Shaping a minibinder against a Vagococcus LysR family regulator

A methionine at the very start of the target, a LysR family transcriptional regulator from Vagococcus, leads into a valine-rich strand. A 65-residue minibinder is modelled with its own strand alongside, and with helices reaching neighbouring loops and helices. Every structure and binding verdict here comes from computation, with none measured by experiment.

Target sequence: MVVVTDHEKRFGYSLNLKLSTDKPFFGPGVIELLDRICETKSINSAAKGMGMSYNKAWRILKRAEQEIGYPLIITNIGGANGGGSIVTEEGKCLMKKYQLFQQKTYEVVDEYFNDIFAKELEW

Starting binder: HEPVETVEFSELPALMERTFREEGPAAALRLYRSAQRSPGLSSRTKYRIWRIFEPIARRAPGAFQ

Co-folded model of the target and the binder:
């Protein structure tokens, strides 16, 4: 297991990018939850990994589905293979779209930040 | 229980490339996930970790979900 540290503290900026309707519903936290579900096939395991309750994770996912208008997860209850959860194809597509949006946003924001604050970055 | 290895962000590009080359795309994905879940990282550092991994993910279609 690898833990990354970033000890080279430099003057920078902070940005938290979320999709929203009347309130934010899809951002870095939901992305991590969905990615952990892809990895573990379990909402409970994903929630545990993020230090949140199963009920909170469920509410976050259902709110996101409600706002985006399609299912993001499918839960298989107790069939021949036991229970489990998967991220839908629509959910994986949404994750990729968000990551592309984030990429394009940071590319532009990095450019503007470096240009506008060039003097402060010289030290 | 896997040992925990701490890596400076500046070392991650080389580590990611070496992991992909020597251990394959599944190992690179595991490294990416572990890196992204490190405590105390800023949103910008997490974005930069994604930027390191994204070209590797494109080189191995089907190994990334």
């Amino acid at each position: 297991m690898v833990v990354v540290t970033d000890h080279e503290k430099r003057f920078g900026y902070s940005l938290n990018l979320k999709l929203s309707t009347d309130k934010p519903f899809f951002g870095p936290g939901v992305i991590e939850l969905l990615d952990r579900i892809c990895e573990t096939k379990s909402i409970n395991s994903a929630a545990k990994g993020m230090g949140m309750s199963y009920n909170k994770a469920w509410r976050i996912l259902k709110r996101a589905e409600q706002e985006i208008g399609y299912p993001l997860i499918i839960t298989n209850i107790g069939g021949a293979n036991g229970g489990g959860s998967i991220v839908t194809e629509e959910g994986k597509c949404l994750m990729k779209k968000y990551q592309l949006f984030q990429q394009k946003t940071y590319e532009v924001v990095d450019e503007y930040f470096n240009d506008i604050f060039a003097k402060e970055l010289e030290w | 229980h896997e040992p925990v290895e701490t890596v400076e962000f500046s070392e991650l590009p080389a580590l990611m490339e070496r992991t992909f080359r020597e251990e394959g795309p599944a190992a690179a994905l595991r490294l990416y996930r572990s890196a992204q879940r490190s405590p105390g990282l800023s949103s910008r550092t997490k974005y930069r970790i994604w930027r390191i991994f994204e070209p590797i993910a494109r080189r191995a279609p089907g190994a990334f979900q």

All swaps are in the binder. Each mutant is made from the running best and compared with it.

1. Threonine 6, on the binder's strand, only grazes target Val3 and Thr5. What does swapping it to tyrosine do? Result: a predicted gain, and this mutant becomes the running best. Tyr6 rests against target Val3, so the ring probably covers nonpolar surface that threonine hardly reaches.

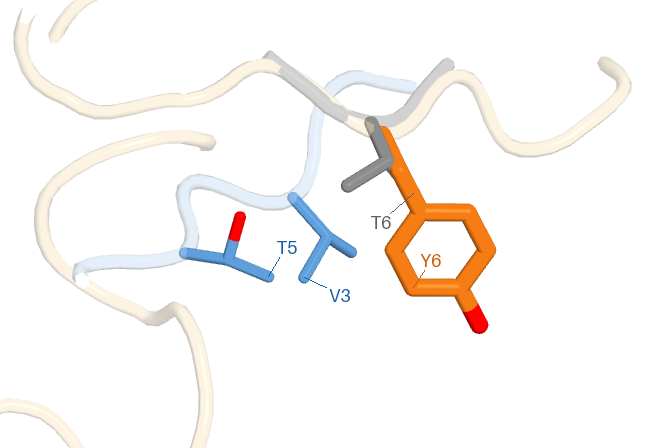
Threonine 6 to tyrosine by target Val3 and Thr5, with the old side chain gray, the new one orange and target residues blue. Only one of the repeated predictions is pictured each time, with dashes for its possible hydrogen bonds; only those that persist from model to model count as bonds in the text.

2. Arginine 37, in the second helix, forms salt bridges with target Asp35 and Glu39 while lying against the like-charged Arg36. How does arginine 37 to glutamate fare? Result: a large predicted loss, with no reliable placement of the binder. Reversing the charge presumably turns attraction to those acids into repulsion.

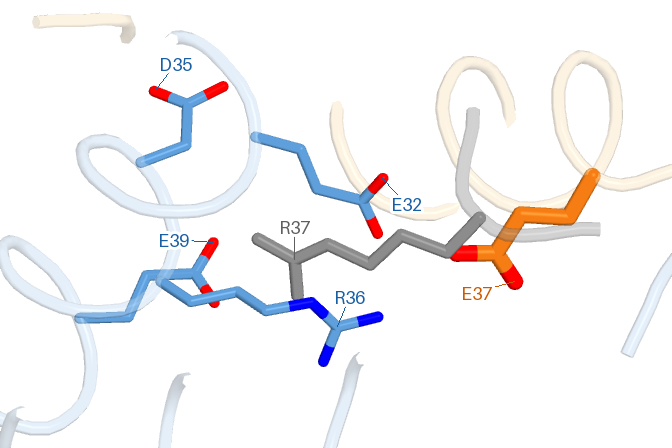
Arginine 37 to glutamate near target Glu32, Asp35, Arg36 and Glu39.

3. What about arginine 37 to aspartate, a shorter side chain facing the same target Asp35, Arg36 and Glu39? Result: the predicted loss is again large and the pose uncertain. Neither acid can replace arginine's salt bridges, which likely matter more than pairing with target Arg36.

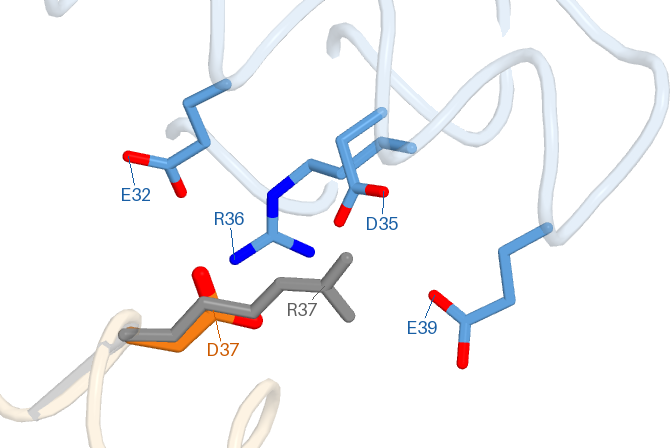
Arginine 37 to aspartate, overlaid on the earlier pose, near target Asp35, Arg36 and Glu39.

4. Binder Glu2 touches target Met1, Glu5 pairs its backbone with Met1 and Val3, Leu12 meets Val4, and Tyr47 lies against Gln102, Gln103 and Tyr106. What follows from glutamate 2 to lysine, glutamate 5 to isoleucine, leucine 12 to glutamine and tyrosine 47 to glutamate? Result: a large predicted loss, without a trustworthy pose. Polar replacements at 12 and 47 may spoil packing, but no swap is isolated.

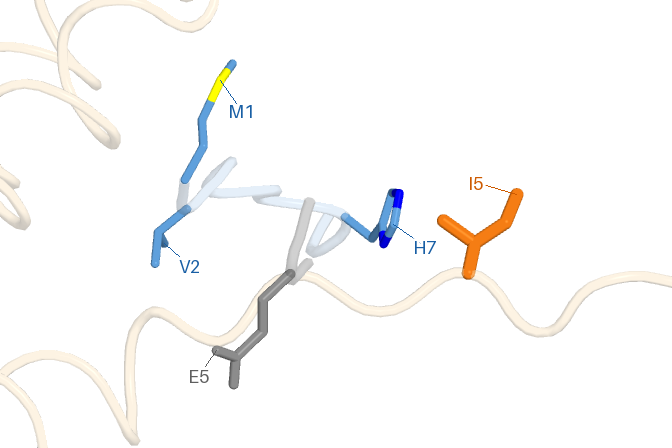
Glutamate 5 to isoleucine, overlaid on the earlier pose, near target Met1, Val2 and His7.

5. Binder Val7 touches target Val2 and pairs its backbone with Val3 and Thr5, while binder Arg33 contacts Glu39 and forms a salt bridge with Asp35. How do valine 7 to isoleucine and arginine 33 to tyrosine fare? Result: the binder cannot be placed with confidence, a large predicted loss. Crowding at the strand or the missing salt bridge could be responsible.

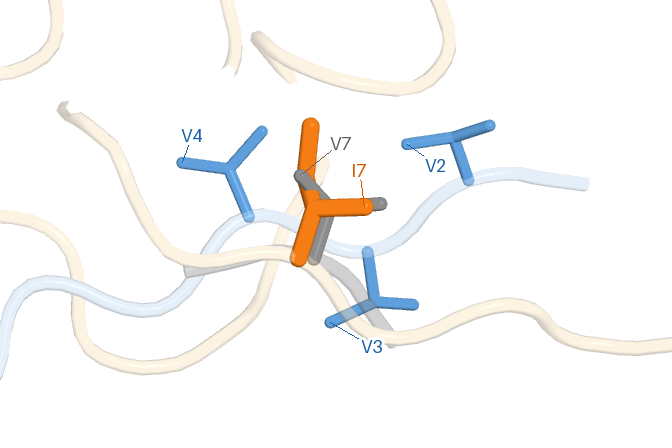
Valine 7 to isoleucine beside target Val2, Val3 and Val4.

6. Binder Glu5 bonds through its backbone to target Met1 and Val3, and Ser43, in the third helix, brushes target Leu15 and Tyr106. What comes of glutamate 5 to isoleucine with serine 43 to tyrosine? Result: no appreciable predicted change. Ile5 keeps the backbone bonds. Tyr43 meets target Pro28 and hydrogen-bonds to Asn16, without evident benefit.

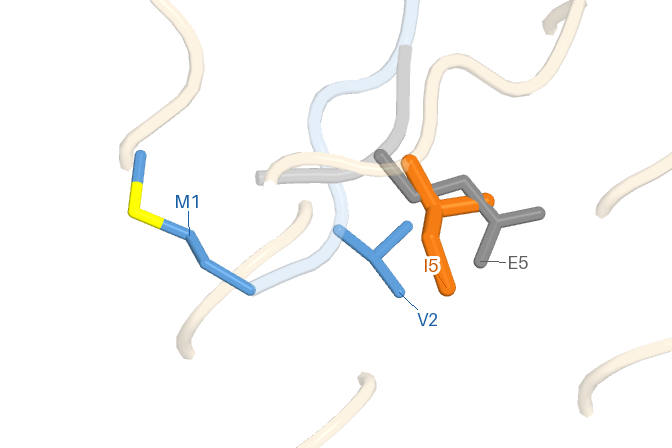
Glutamate 5 to isoleucine beside target Met1 and Val2.

7. Binder Phe9, in the first helix, touches target Val4 and Asp6 and bonds to Thr5 through its backbone. What if phenylalanine 9 to leucine accompanies serine 43 to tyrosine? Result: the prediction stays level. Leu9 preserves those contacts, suggesting the ring is dispensable, and Tyr43 reaches target Leu15, Asn16 and Pro28.

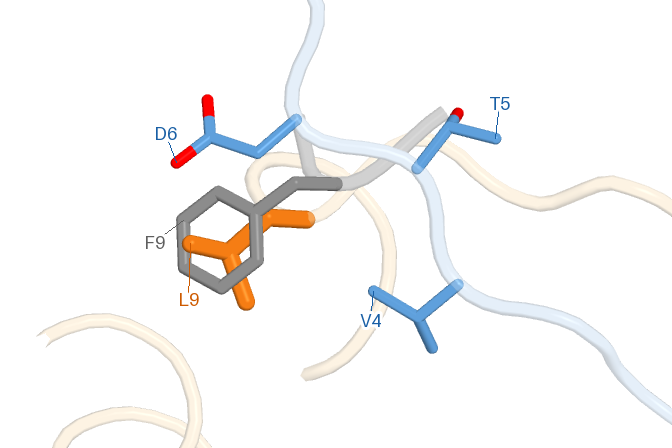
Phenylalanine 9 to leucine beside target Val4, Thr5 and Asp6.

8. Binder Glu8 hydrogen-bonds to target Thr5 and His7, Phe9 meets Val4 and Asp6, Ala35 skims Val2 and Val4, and Ile49 skims Val4. What do glutamate 8 to methionine, phenylalanine 9 to leucine, alanine 35 to tyrosine and isoleucine 49 to leucine do together? Result: a large predicted loss and no dependable pose. Since Leu9 is tolerated in mutant 7, lost hydrogen bonds at 8 or bulk at 35 are likelier causes.

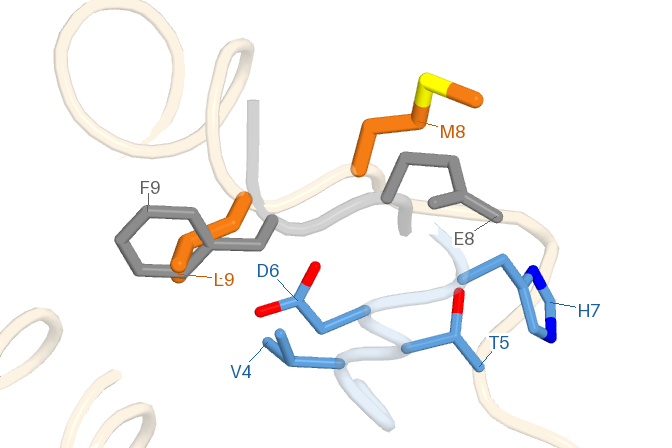
Glutamate 8 to methionine and phenylalanine 9 to leucine, overlaid on the earlier pose, near target Val4, Thr5, Asp6 and His7.

9. How does arginine 37 to phenylalanine fare, putting a neutral ring by target Asp35, Arg36 and Glu39? Result: another large predicted loss, with the placement in doubt. Acidic and neutral replacements both lose, so the missing positive charge is the simplest shared explanation.

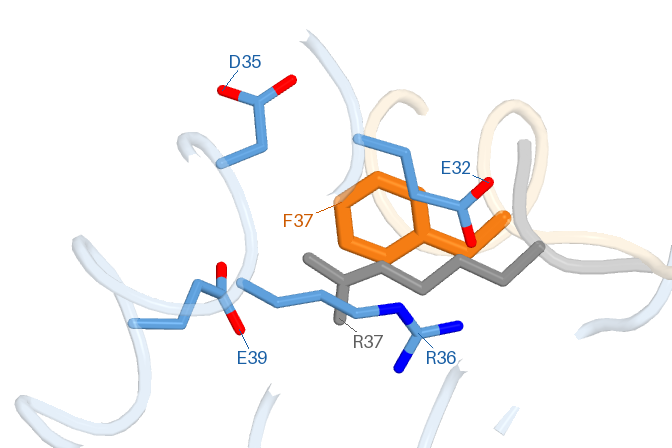
Arginine 37 to phenylalanine near target Glu32, Asp35, Arg36 and Glu39.

10. Binder Arg33 pairs with target Asp35, and Tyr47 leans on target Gln102, Gln103 and Tyr106. What happens with arginine 33 to histidine and tyrosine 47 to glutamate? Result: no convincing complex emerges, and the predicted loss is large. Histidine is shorter and mostly uncharged, while glutamate lacks tyrosine's flat surface; either could matter.

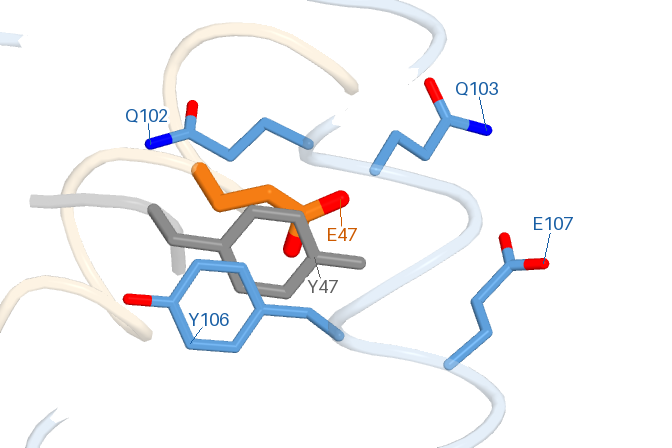
Tyrosine 47 to glutamate near target Gln102, Gln103, Tyr106 and Glu107.

11. Binder Glu5 pairs with the target strand, Glu8 bonds to target Thr5 and His7, Ser34 bonds to Val2's backbone, and Ala35 grazes Val2 and Val4. What about glutamate 5 to aspartate, glutamate 8 to tyrosine, serine 34 to isoleucine and alanine 35 to isoleucine? Result: a large predicted loss, leaving the pose unresolved. Removing the hydrogen-bonding groups of Glu8 and Ser34 may contribute, though the swaps cannot be separated.

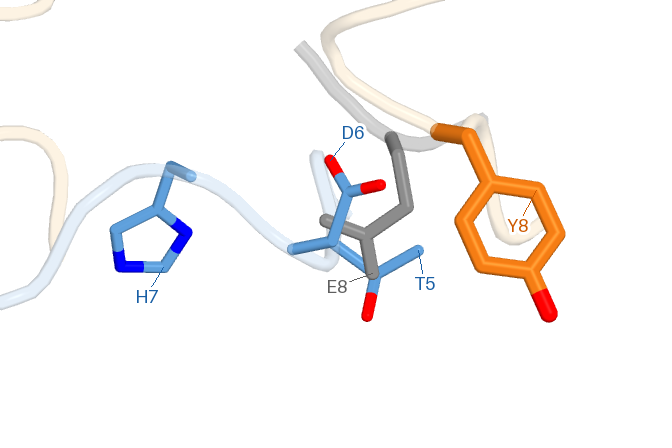
Glutamate 8 to tyrosine near target Thr5, Asp6 and His7.

12. What does serine 43 to tyrosine do alone, given serine's faint contact with target Leu15 and Tyr106? Result: neither a predicted gain nor a loss. The ring lies against target Leu15, Asn16 and Pro28 and hydrogen-bonds to Asn16. These contacts do not explain the flat outcome.

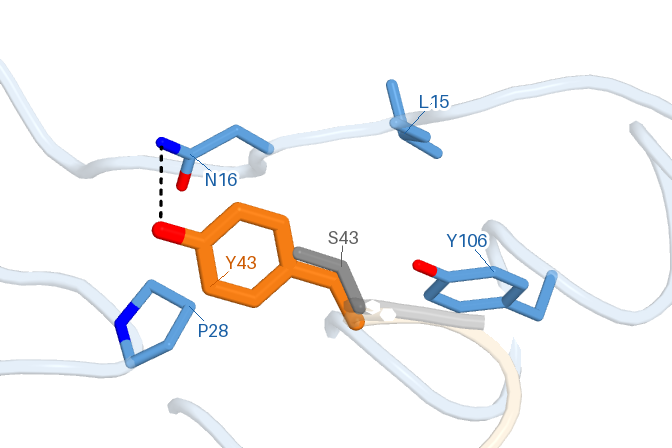
Serine 43 to tyrosine among target Leu15, Asn16, Pro28 and Tyr106.

13. Binder Arg33 pairs with target Asp35, Ser34 bonds to Val2, Ala35 brushes Val2 and Val4, and Pro39 brushes Val3. What follows from arginine 33 to alanine, serine 34 to threonine, alanine 35 to glutamate and proline 39 to glycine? Result: the predicted loss is large and the binder's position unclear. Every mutant lacking Arg33 loses, hinting that its salt bridge matters, but each carries other swaps.

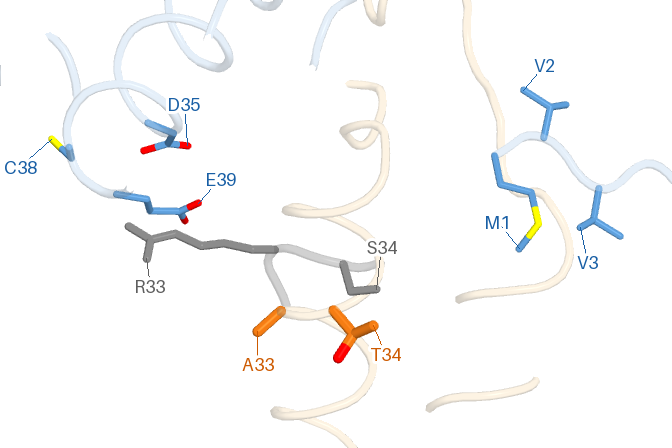
Arginine 33 to alanine and serine 34 to threonine near target Met1, Val2, Val3, Asp35, Cys38 and Glu39.

14. Binder Val4 rests on target Val3, and Ser43 is still just within reach of target Leu15 and Tyr106. How do valine 4 to glutamate and serine 43 to tyrosine fare? Result: predicted binding is essentially unchanged. Glu4 still touches target Val3, probably through its methylenes, and Tyr43 meets target Asn16 and Pro28.

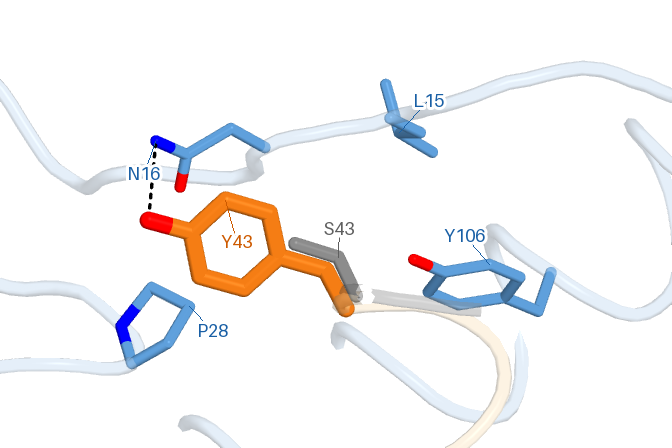
Serine 43 to tyrosine beside target Leu15, Asn16, Pro28 and Tyr106.

15. Binder Ser34 bonds to target Val2. Binder Arg44 lies against target Tyr13 and Tyr106, pairs with Asp110 and sits near the like-charged Arg10. What if serine 34 to glutamine and arginine 44 to leucine join valine 4 to glutamate and serine 43 to tyrosine? Result: a predicted gain, and all four swaps enter the running best. Gln34 keeps the bond to target Val2 and also reaches Met1. Leu44 retains the tyrosine contacts, shedding both salt bridge and repulsion. Given mutant 14, one or both of these two swaps probably supply the gain.

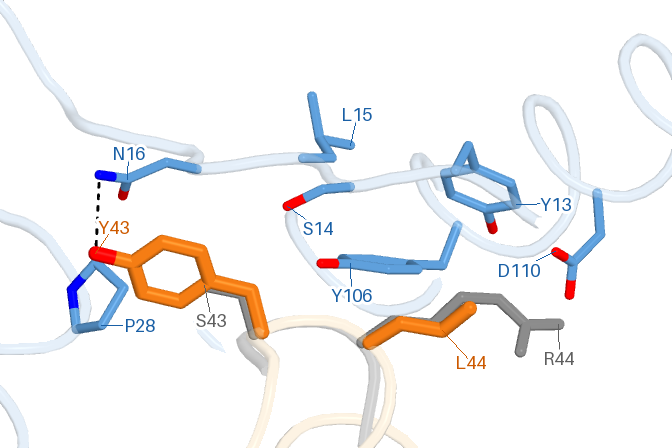
Serine 43 to tyrosine and arginine 44 to leucine near target Tyr13, Leu15, Asn16, Pro28, Tyr106 and Asp110.

16. Binder Glu5 still pairs with target Met1 and Val3, and Phe9 contacts target Val4, Thr5 and Asp6. What do glutamate 5 to isoleucine and phenylalanine 9 to leucine do here? Result: the prediction holds steady, so neither is kept. Both preserve their contacts, with small shifts nearby, as expected where backbone bonds do much of the work.

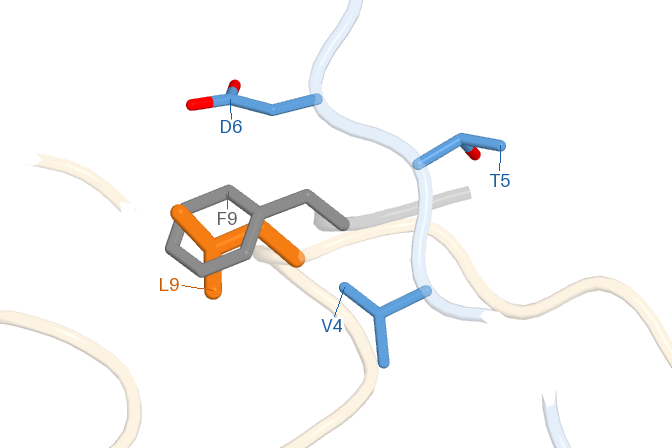
Phenylalanine 9 to leucine near target Val4, Thr5 and Asp6.

17. Binder Glu2 grazes target Met1, Glu8 bonds to Thr5 and His7, Ala35 touches Val4, and Tyr43 meets Leu15, Asn16 and Pro28. What comes of glutamate 2 to glutamine, glutamate 8 to glutamine, alanine 35 to methionine and tyrosine 43 to leucine? Result: a large predicted loss, with no credible pose. Like mutants 8 and 11, this one replaces Glu8 and enlarges Ala35, so both are suspects, though neither is isolated.

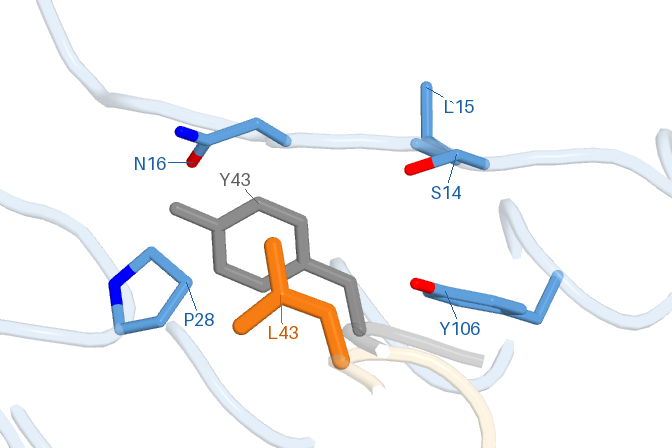
Tyrosine 43 to leucine near target Leu15, Asn16, Pro28 and Tyr106.

18. Binder Glu5 bonds to the backbone of target Met1 and Val3, while Arg51, in the third helix, hardly reaches target Glu107. How do glutamate 5 to isoleucine and arginine 51 to glutamate fare? Result: a large predicted gain, and both join the running best. Ile5 keeps the strand pairing. Glu51 sits near the like-charged target Asp110, but binder Arg48 now forms a salt bridge with Asp110 and is no longer close to target Arg10. That rearrangement may explain the gain. Mutants 6 and 16 carry Ile5 without benefit, which points to Glu51, although it is never tested alone.

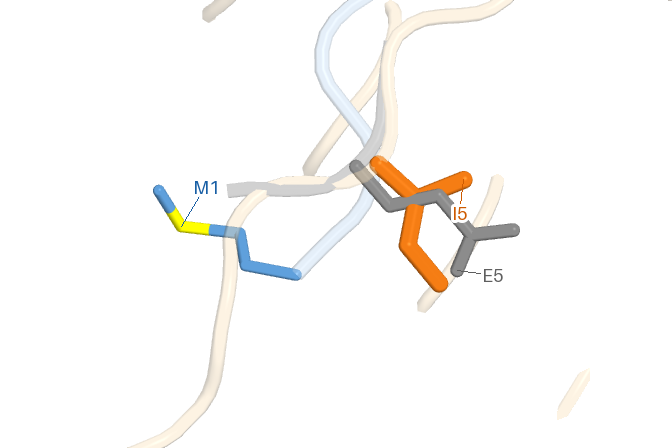
Glutamate 5 to isoleucine beside target Met1.

Mutant 18 is the best design overall, a large predicted gain over the start with a confidently modelled interface. It carries Glu4, Ile5, Tyr6, Gln34, Tyr43, Leu44 and Glu51.

Final binder: HEPEIYVEFSELPALMERTFREEGPAAALRLYRQAQRSPGLSYLTKYRIWEIFEPIARRAPGAFQ

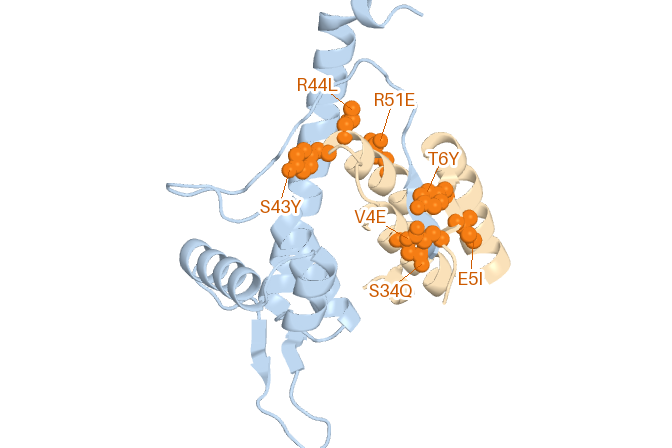
The final complex, with the target pale blue, the binder pale orange and side chains that differ from the start as orange spheres.

The predictions favor a binder whose backbone at positions 3, 5, 7 and 9 pairs with target Met1, Val3 and Thr5, with tyrosine at 6 covering Val3. Positions 4, 5 and 9 tolerate the glutamate, isoleucine and leucine tried there, respectively. The clearest preference is for arginine at 37, facing target Asp35 and Glu39; avoid acids or phenylalanine there.

Combined swaps give weaker evidence for keeping binder Arg33 by target Asp35, Glu8 by Thr5 and His7, a small residue at 35 and an aromatic at 47 against Gln103 and Tyr106. They also favor hydrogen-bonding glutamine at 34, nonpolar leucine at 44 against the target's tyrosines, and glutamate at 51, with binder Arg48 reaching target Asp110. Tyrosine at 43 fits, but alone brings no predicted gain.